# Mutating a minibinder against a Nocardia DUF4254 protein

A surface that mixes exposed aromatic rings with charged side chains poses two problems. A binder must cover the nonpolar groups, and it must offer a partner to any charge it removes from water. The site considered here, on a DUF4254 domain-containing protein from Nocardia, is such a surface, and the binder is a helical protein of 93 residues.

Target sequence: MPRCRIADAGTGESKLPGKDLLLAAMRGMPHRSHPVLEAAAELAILHRCRAHSPGSPGDDEIDRQRAELVLAIDRFVLFVTPVPPGGAPLHTETIGTIVDRLAWHCTDAHITHADDEHAHGMAVLLLHKLADAYDELSEEVARGRRRLPSTFRP

Starting binder: SEEEFEKGMEVIFNILSKIREIIEESKGDKKKIAEGLQELIEDFGKNPEAKEALRKMLKNPNFREAFKDLLKFKLRKYGAEKAVDKLFDVVDN

Predicted complex (target, then binder):
């Protein structure tokens, strides 16, 4: 049986975790201790905190903490992925920004809209569309075929 | 080299895994977390192969800052951020 099936392309040997692992980590499921998965789980916690207490005095601190996690993800991505060729197409968002949006959508689907079947279904659909986009982008970045915005300069 | 990178990543995953175990087993008790982190740091300091593998990874300043920030973020709500500084001191020595 070929070892290069989808599981190998999207899992353990990849330097970036796949969407299924990210979503599981965001829901608090047991996950491997990968830096991106750890940051994603913390982002989900922050979004849940905001959803439970909107407009509280802690919202500015939550935003600052999310920015720290996004930056940590982006620095890790820079460290583990190849430098793309100069002509590679540029994507509009960083991996860390996309992971943060996934964490928000996870909270939106599973906390905010948990008891409204129509809104929940729509939120789950949007979550999975963004997750699919993450998988496509992360694969291209891992192969050096896509440039990311906001690469930090020395 | 690729072998050195994989060894360094394995050390990184192991440190993250042990921190998670400490937090879960301590059920958020800050005193138990501090004790567990002290043991982790002491055990790490007695492992020259793991120290060297991590030290090589930390030569990259982007990764060094990212790993440090992630660990501090995870430990902030338990008041244990100083343990990260101690771990990095052990790696650097």
């Amino acid at each position: 049986m070929p070892r290069c099936r989808i599981a190998d392309a999207g899992t353990g040997e990849s330097k970036l975790p796949g969407k299924d692992l990210l979503l599981a980590a965001m829901r608090g499921m047991p996950h491997r201790s990968h830096p991106v998965l750890e940051a994603a789980a913390e982002l989900a916690i922050l979004h849940r905190c905001r959803a439970h207490s909107p407009g509280s005095p802690g919202d500015d601190e939550i935003d600052r903490q999310r920015a720290e996690l996004v930056l940590a993800i982006d620095r890790f991505v820079l460290f583990v992925t190849p430098v793309p060729p100069g002509g590679a197409p540029l994507h509009t968002e960083t991996i860390g920004t996309i992971v943060d949006r996934l964490a928000w959508h996870c909270t939106d689907a599973h906390i905010t809209h948990a008891d409204d079947e129509h809104a929940h279904g729509m939120a789950v659909l949007l979550l999975h569309k963004l997750a699919d986009a993450y998988d496509e982008l992360s694969e291209e970045v891992a192969r050096g075929r896509r440039r990311l915005p906001s690469t930090f300069r020395p | 080299s690729e072998e050195e990178f994989e060894k360094g990543m394995e050390v990184i995953f192991n440190i993250l895994s042990k921190i998670r175990e400490i937090i879960e087993e301590s059920k958020g008790d800050k005193k138990k977390i501090a004790e567990g982190l002290q043991e982790l740091i002491e055990d790490f300091g007695k492992n020259p192969e793991a120290k060297e593998a991590l030290r090589k990874m930390l030569k990259n300043p982007n990764f060094r800052e990212a790993f440090k920030d992630l660990l501090k973020f995870k430990l902030r709500k338990y008041g244990a951020e100083k343990a990260v500084d101690k771990l990095f001191d052990v790696v650097d020595n």

All structures and outcomes below are predictions from a structural model and have not been verified by experiment. Each design is made from, and compared with, the best one so far, called the reference.

## Phe73→Thr

Replacing Phe73 in the binder's fourth helix with threonine weakens predicted binding. The ring lies against target Glu42, Leu46, Gln65 and Leu69, whereas the mutant cannot be placed reliably on the target. Threonine is probably too short to cover this patch.

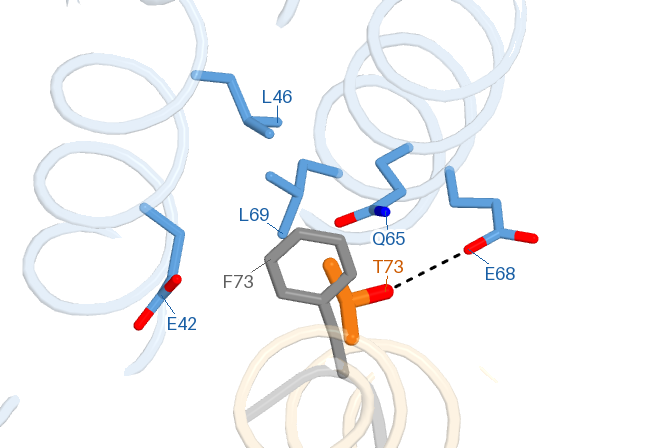
Phe73→Thr, with the old side chain in gray, the new one in orange, and target Glu42, Leu46, Gln65, Glu68 and Leu69 in blue. Only one of the repeated predictions is pictured each time, with dashes for its possible hydrogen bonds; the description keeps to bonds found in a majority of the models.

## Ala66→Phe

The design with Ala66→Phe, also in helix 4, ranks worse. Alanine touches target Ala72 and Arg75, and phenylalanine additionally reaches Pro35 and Phe76. However, binder Phe63 loses target Phe76, and binder Leu70 loses Glu38 and Ala39. The ring seems to gain its contacts at its neighbors' expense.

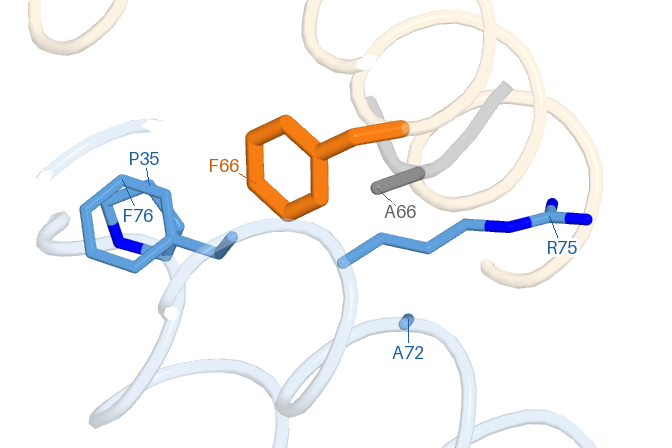
Ala66→Phe beside target Pro35, Ala72, Arg75 and Phe76.

## Phe5→Asp

With Phe5→Asp in helix 1, the binder scores far below the reference. Phe5 rests on target Lys15, Phe79 and Val80, and no dependable complex emerges without it. Aspartate might in principle pair with the lysine, but a small charged group is likely a poor cover for the two hydrophobic residues.

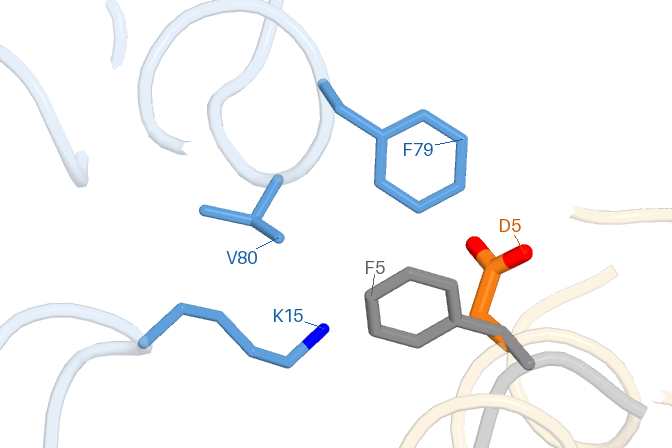
Phe5→Asp with target Lys15, Phe79 and Val80.

## Lys74→Gln

The predicted effect of Lys74→Gln in helix 4 is strongly negative. Lysine forms salt bridges with target Glu38 and Glu42, while the mutant's binding mode is uncertain. Glutamine can donate hydrogen bonds but is neutral, which suggests that this acidic pair needs a positive partner.

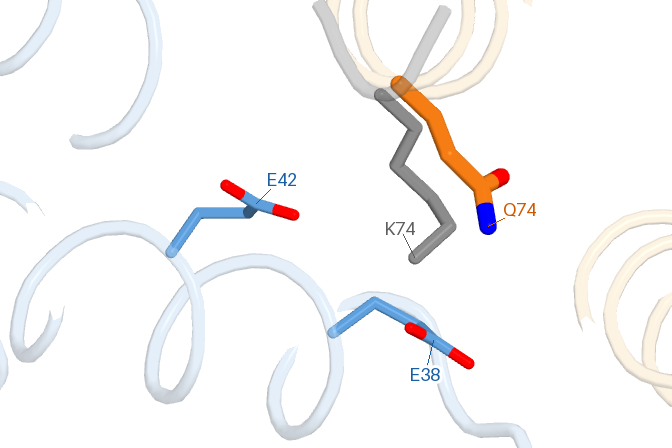
Lys74→Gln with target Glu38 and Glu42.

## Phe63→Tyr

Predicted binding is much weaker after Phe63→Tyr in helix 4. The original ring nestles against target Phe76 and Phe79, but the tyrosine design finds no convincing placement. Only a hydroxyl has been added, so this aromatic cluster may lack either room or a hydrogen-bond partner for it.

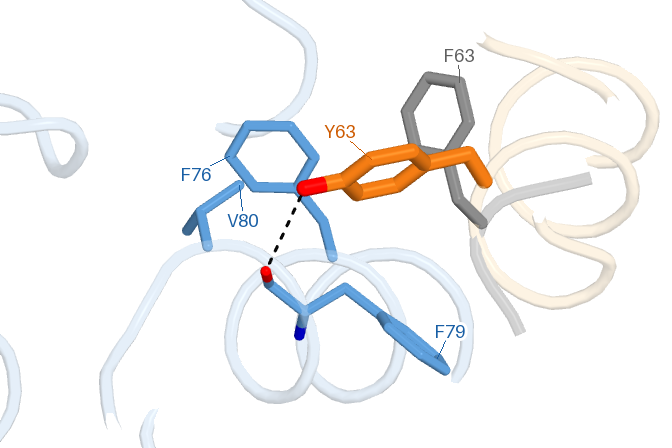
Phe63→Tyr near target Phe76, Phe79 and Val80.

## Ala66→Val

Ala66→Val ranks far worse than the reference. Alanine's fit against target Ala72 and Arg75 gives way to an uncertain complex. Size alone cannot explain this, since the larger phenylalanine costs less. Valine branches next to the backbone, which may crowd a close approach between helices and is generally less favorable within a helix.

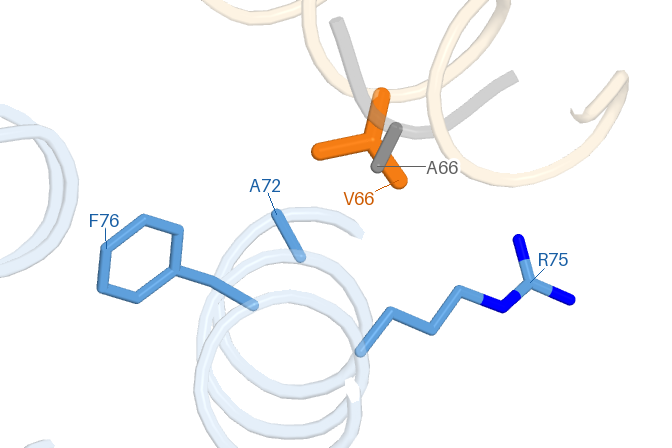
Ala66→Val near target Ala72, Arg75 and Phe76.

## Glu65→Leu

Changing Glu65 to leucine in helix 4 strengthens predicted binding, and this design becomes the reference. Both side chains lean on target Arg75, and the glutamate makes no salt bridge there despite its charge. Leucine may suit the arginine's hydrocarbon stem better, although the unchanged contact leaves the cause open.

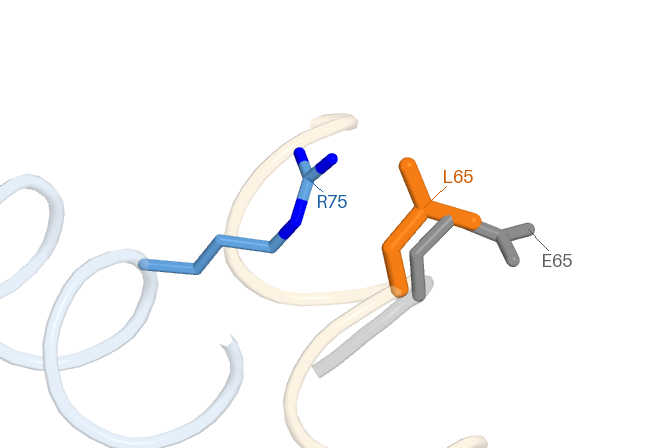
Glu65→Leu beside target Arg75.

## Asn62→Ser

Asn62→Ser, early in helix 4, scores below the Leu65 reference. Asparagine grazes target Arg75 and Leu78, and serine keeps only the faint contact with Arg75. Shorter reach may matter, but such marginal contacts are thin evidence.

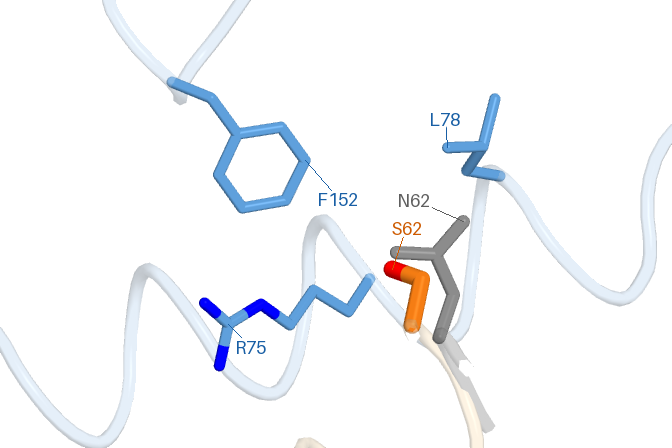
Asn62→Ser with target Arg75, Leu78 and Phe152.

## Ile12→Val

Ile12→Val in helix 1 has a large positive predicted effect and is carried forward with Leu65. Isoleucine only brushes target Pro35, whereas valine settles against it. Elsewhere, binder Ala66 gains contact with target Phe76. Removing one carbon plausibly lets both binder helices seat more closely, so that a smaller residue yields better packing.

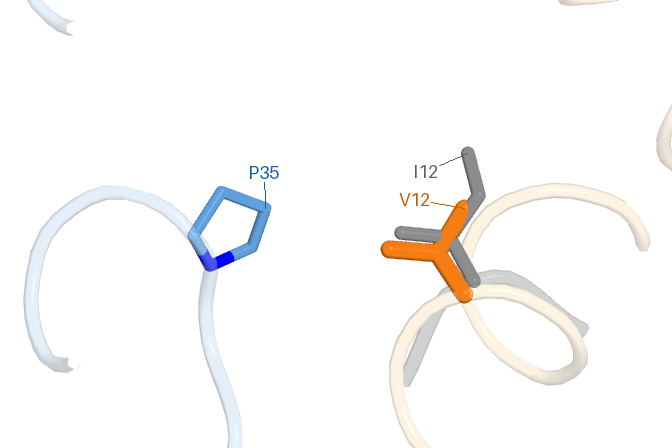
Ile12→Val beside target Pro35.

## Asn60→His

Asn60→His, in the loop before helix 4, leaves the ranking about the same and is not adopted. Either residue lies against target Phe79, so the ring appears to add little. Binder Ser17 loses its backbone hydrogen bond to target Ser33, with no evident net cost.

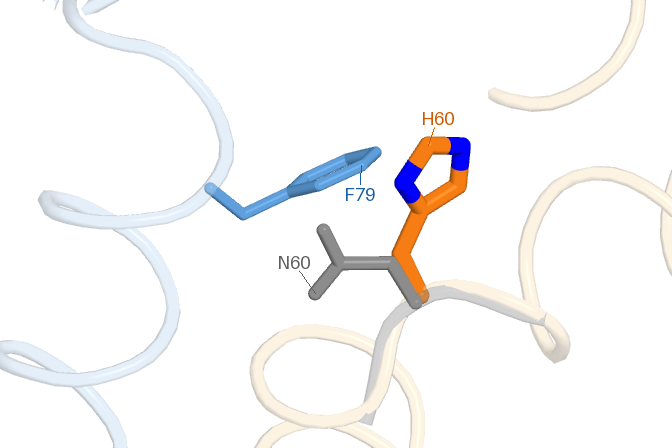
Asn60→His beside target Phe79.

## Asn62→Ala

The Asn62→Ala design scores far below the reference. With Val12 in place, Asn62 sits firmly against target Arg75 and Leu78. Alanine retains only Arg75, and binder Ala66 loses target Phe76. Serine and alanine both fall short of Leu78, suggesting that asparagine's length helps seat this end of the helix.

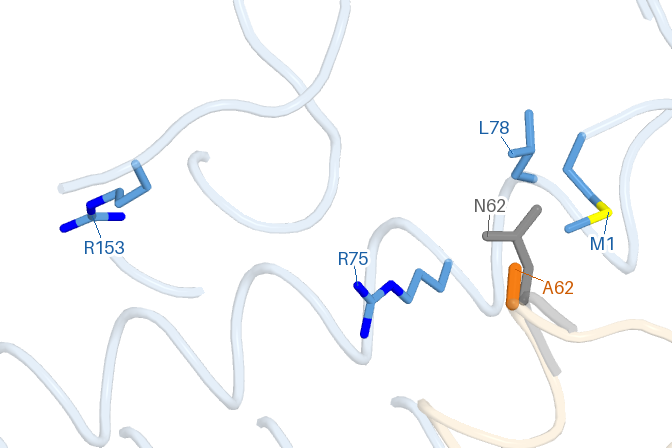
Asn62→Ala with target Met1, Arg75, Leu78 and Arg153.

## Asn60→Tyr

Predicted binding is weaker with Asn60→Tyr. Like asparagine and histidine, tyrosine touches target Phe79, so the contacts do not explain the decline. The binder loop may accommodate a small ring more easily than a large one.

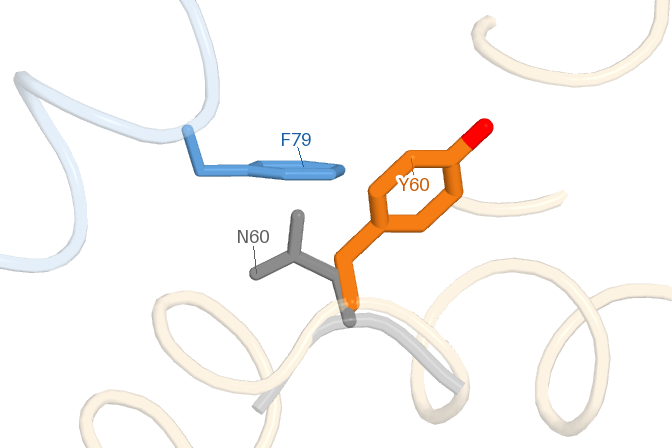
Asn60→Tyr beside target Phe79.

## Phe63→Asn

Substituting asparagine for Phe63 has a strongly negative predicted effect. Without the ring that meets target Phe76 and Phe79, the binder has no well-defined position. A smaller and a larger replacement, both more polar, have now fared badly, which points to a need for a closely fitting nonpolar group.

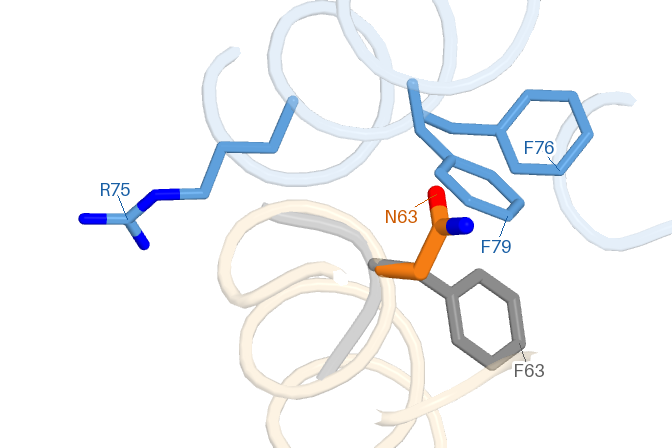
Phe63→Asn, laid onto the earlier design's pose, with target Arg75, Phe76 and Phe79.

## Phe13→Glu

Phe13→Glu in helix 1 ranks better and joins the reference. Phenylalanine at this stage contacts only target His34. Glutamate lies along Arg32, Ser33 and His34 and forms a salt bridge with Arg32. This polar target loop is probably better served by a complementary charge than by a hydrophobic ring.

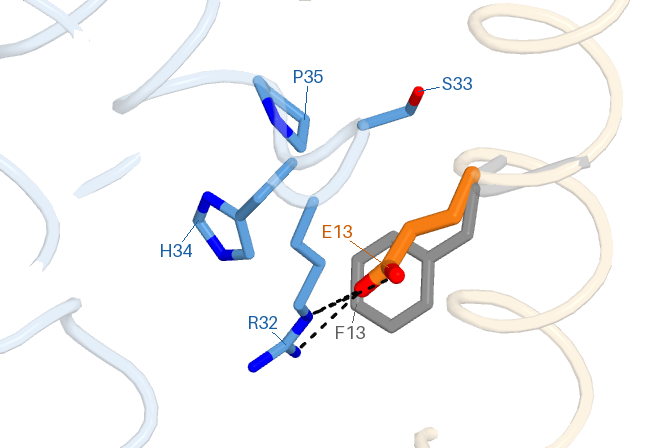
Phe13→Glu with target Arg32, Ser33, His34 and Pro35.

## Arg76→Ala

Arg76→Ala in helix 4 scores about level with the reference, which stays unchanged. The salt bridge to target Glu68 disappears, and alanine makes no lasting contact. Binder Lys77, however, gains a salt bridge to target Glu42, which may offset the loss.

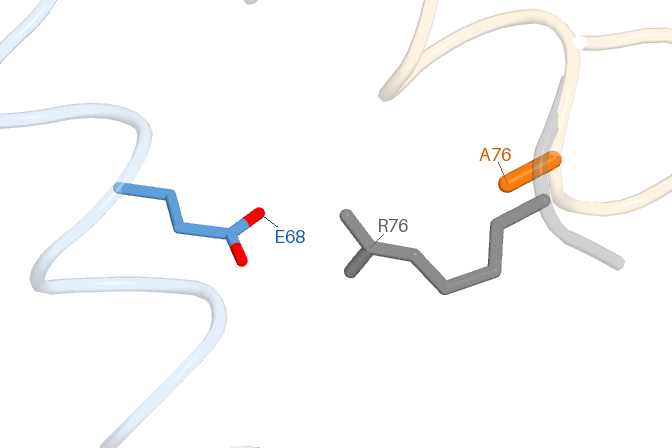
Arg76→Ala beside target Glu68.

## Ile12→Val, Phe13→Glu and Glu65→Leu together

The best design carries these three mutations. It ranks far better than the starting binder, and its interface is predicted with confidence.

Final binder: SEEEFEKGMEVVENILSKIREIIEESKGDKKKIAEGLQELIEDFGKNPEAKEALRKMLKNPNFRLAFKDLLKFKLRKYGAEKAVDKLFDVVDN

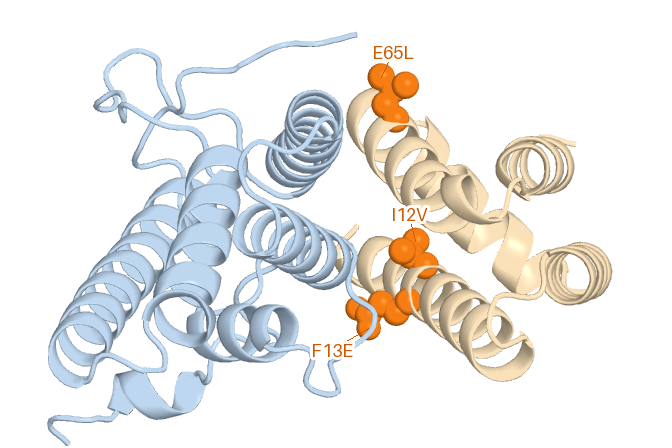
The final complex, with the target in pale blue, the binder in pale orange, and the Val12, Glu13 and Leu65 side chains as orange spheres.

## What this target wants from a binder

The predictions favor nonpolar cover for target Phe76, Phe79 and Val80, supplied by binder Phe5 and Phe63, and a large hydrophobic residue, Phe73, against target Leu69. Near target Pro35, which binder Met9, Leu16 and Leu70 also contact, they prefer valine to isoleucine at position 12. Along target Arg75, they favor binder Asn62, Leu65 and the small Ala66.

At the polar part of the site, they favor complementary charges: binder Lys74 against target Glu38 and Glu42, and binder Glu13 against target Arg32. Binder Arg20 also pairs with Glu38, though no mutation tests it, while binder Arg76 appears dispensable.

The changes to avoid, according to the model, are polar replacements for the rings at binder positions 5, 63 and 73, loss of the charge at 74, bulk or branching at 66, shorter side chains at 62, and tyrosine at 60.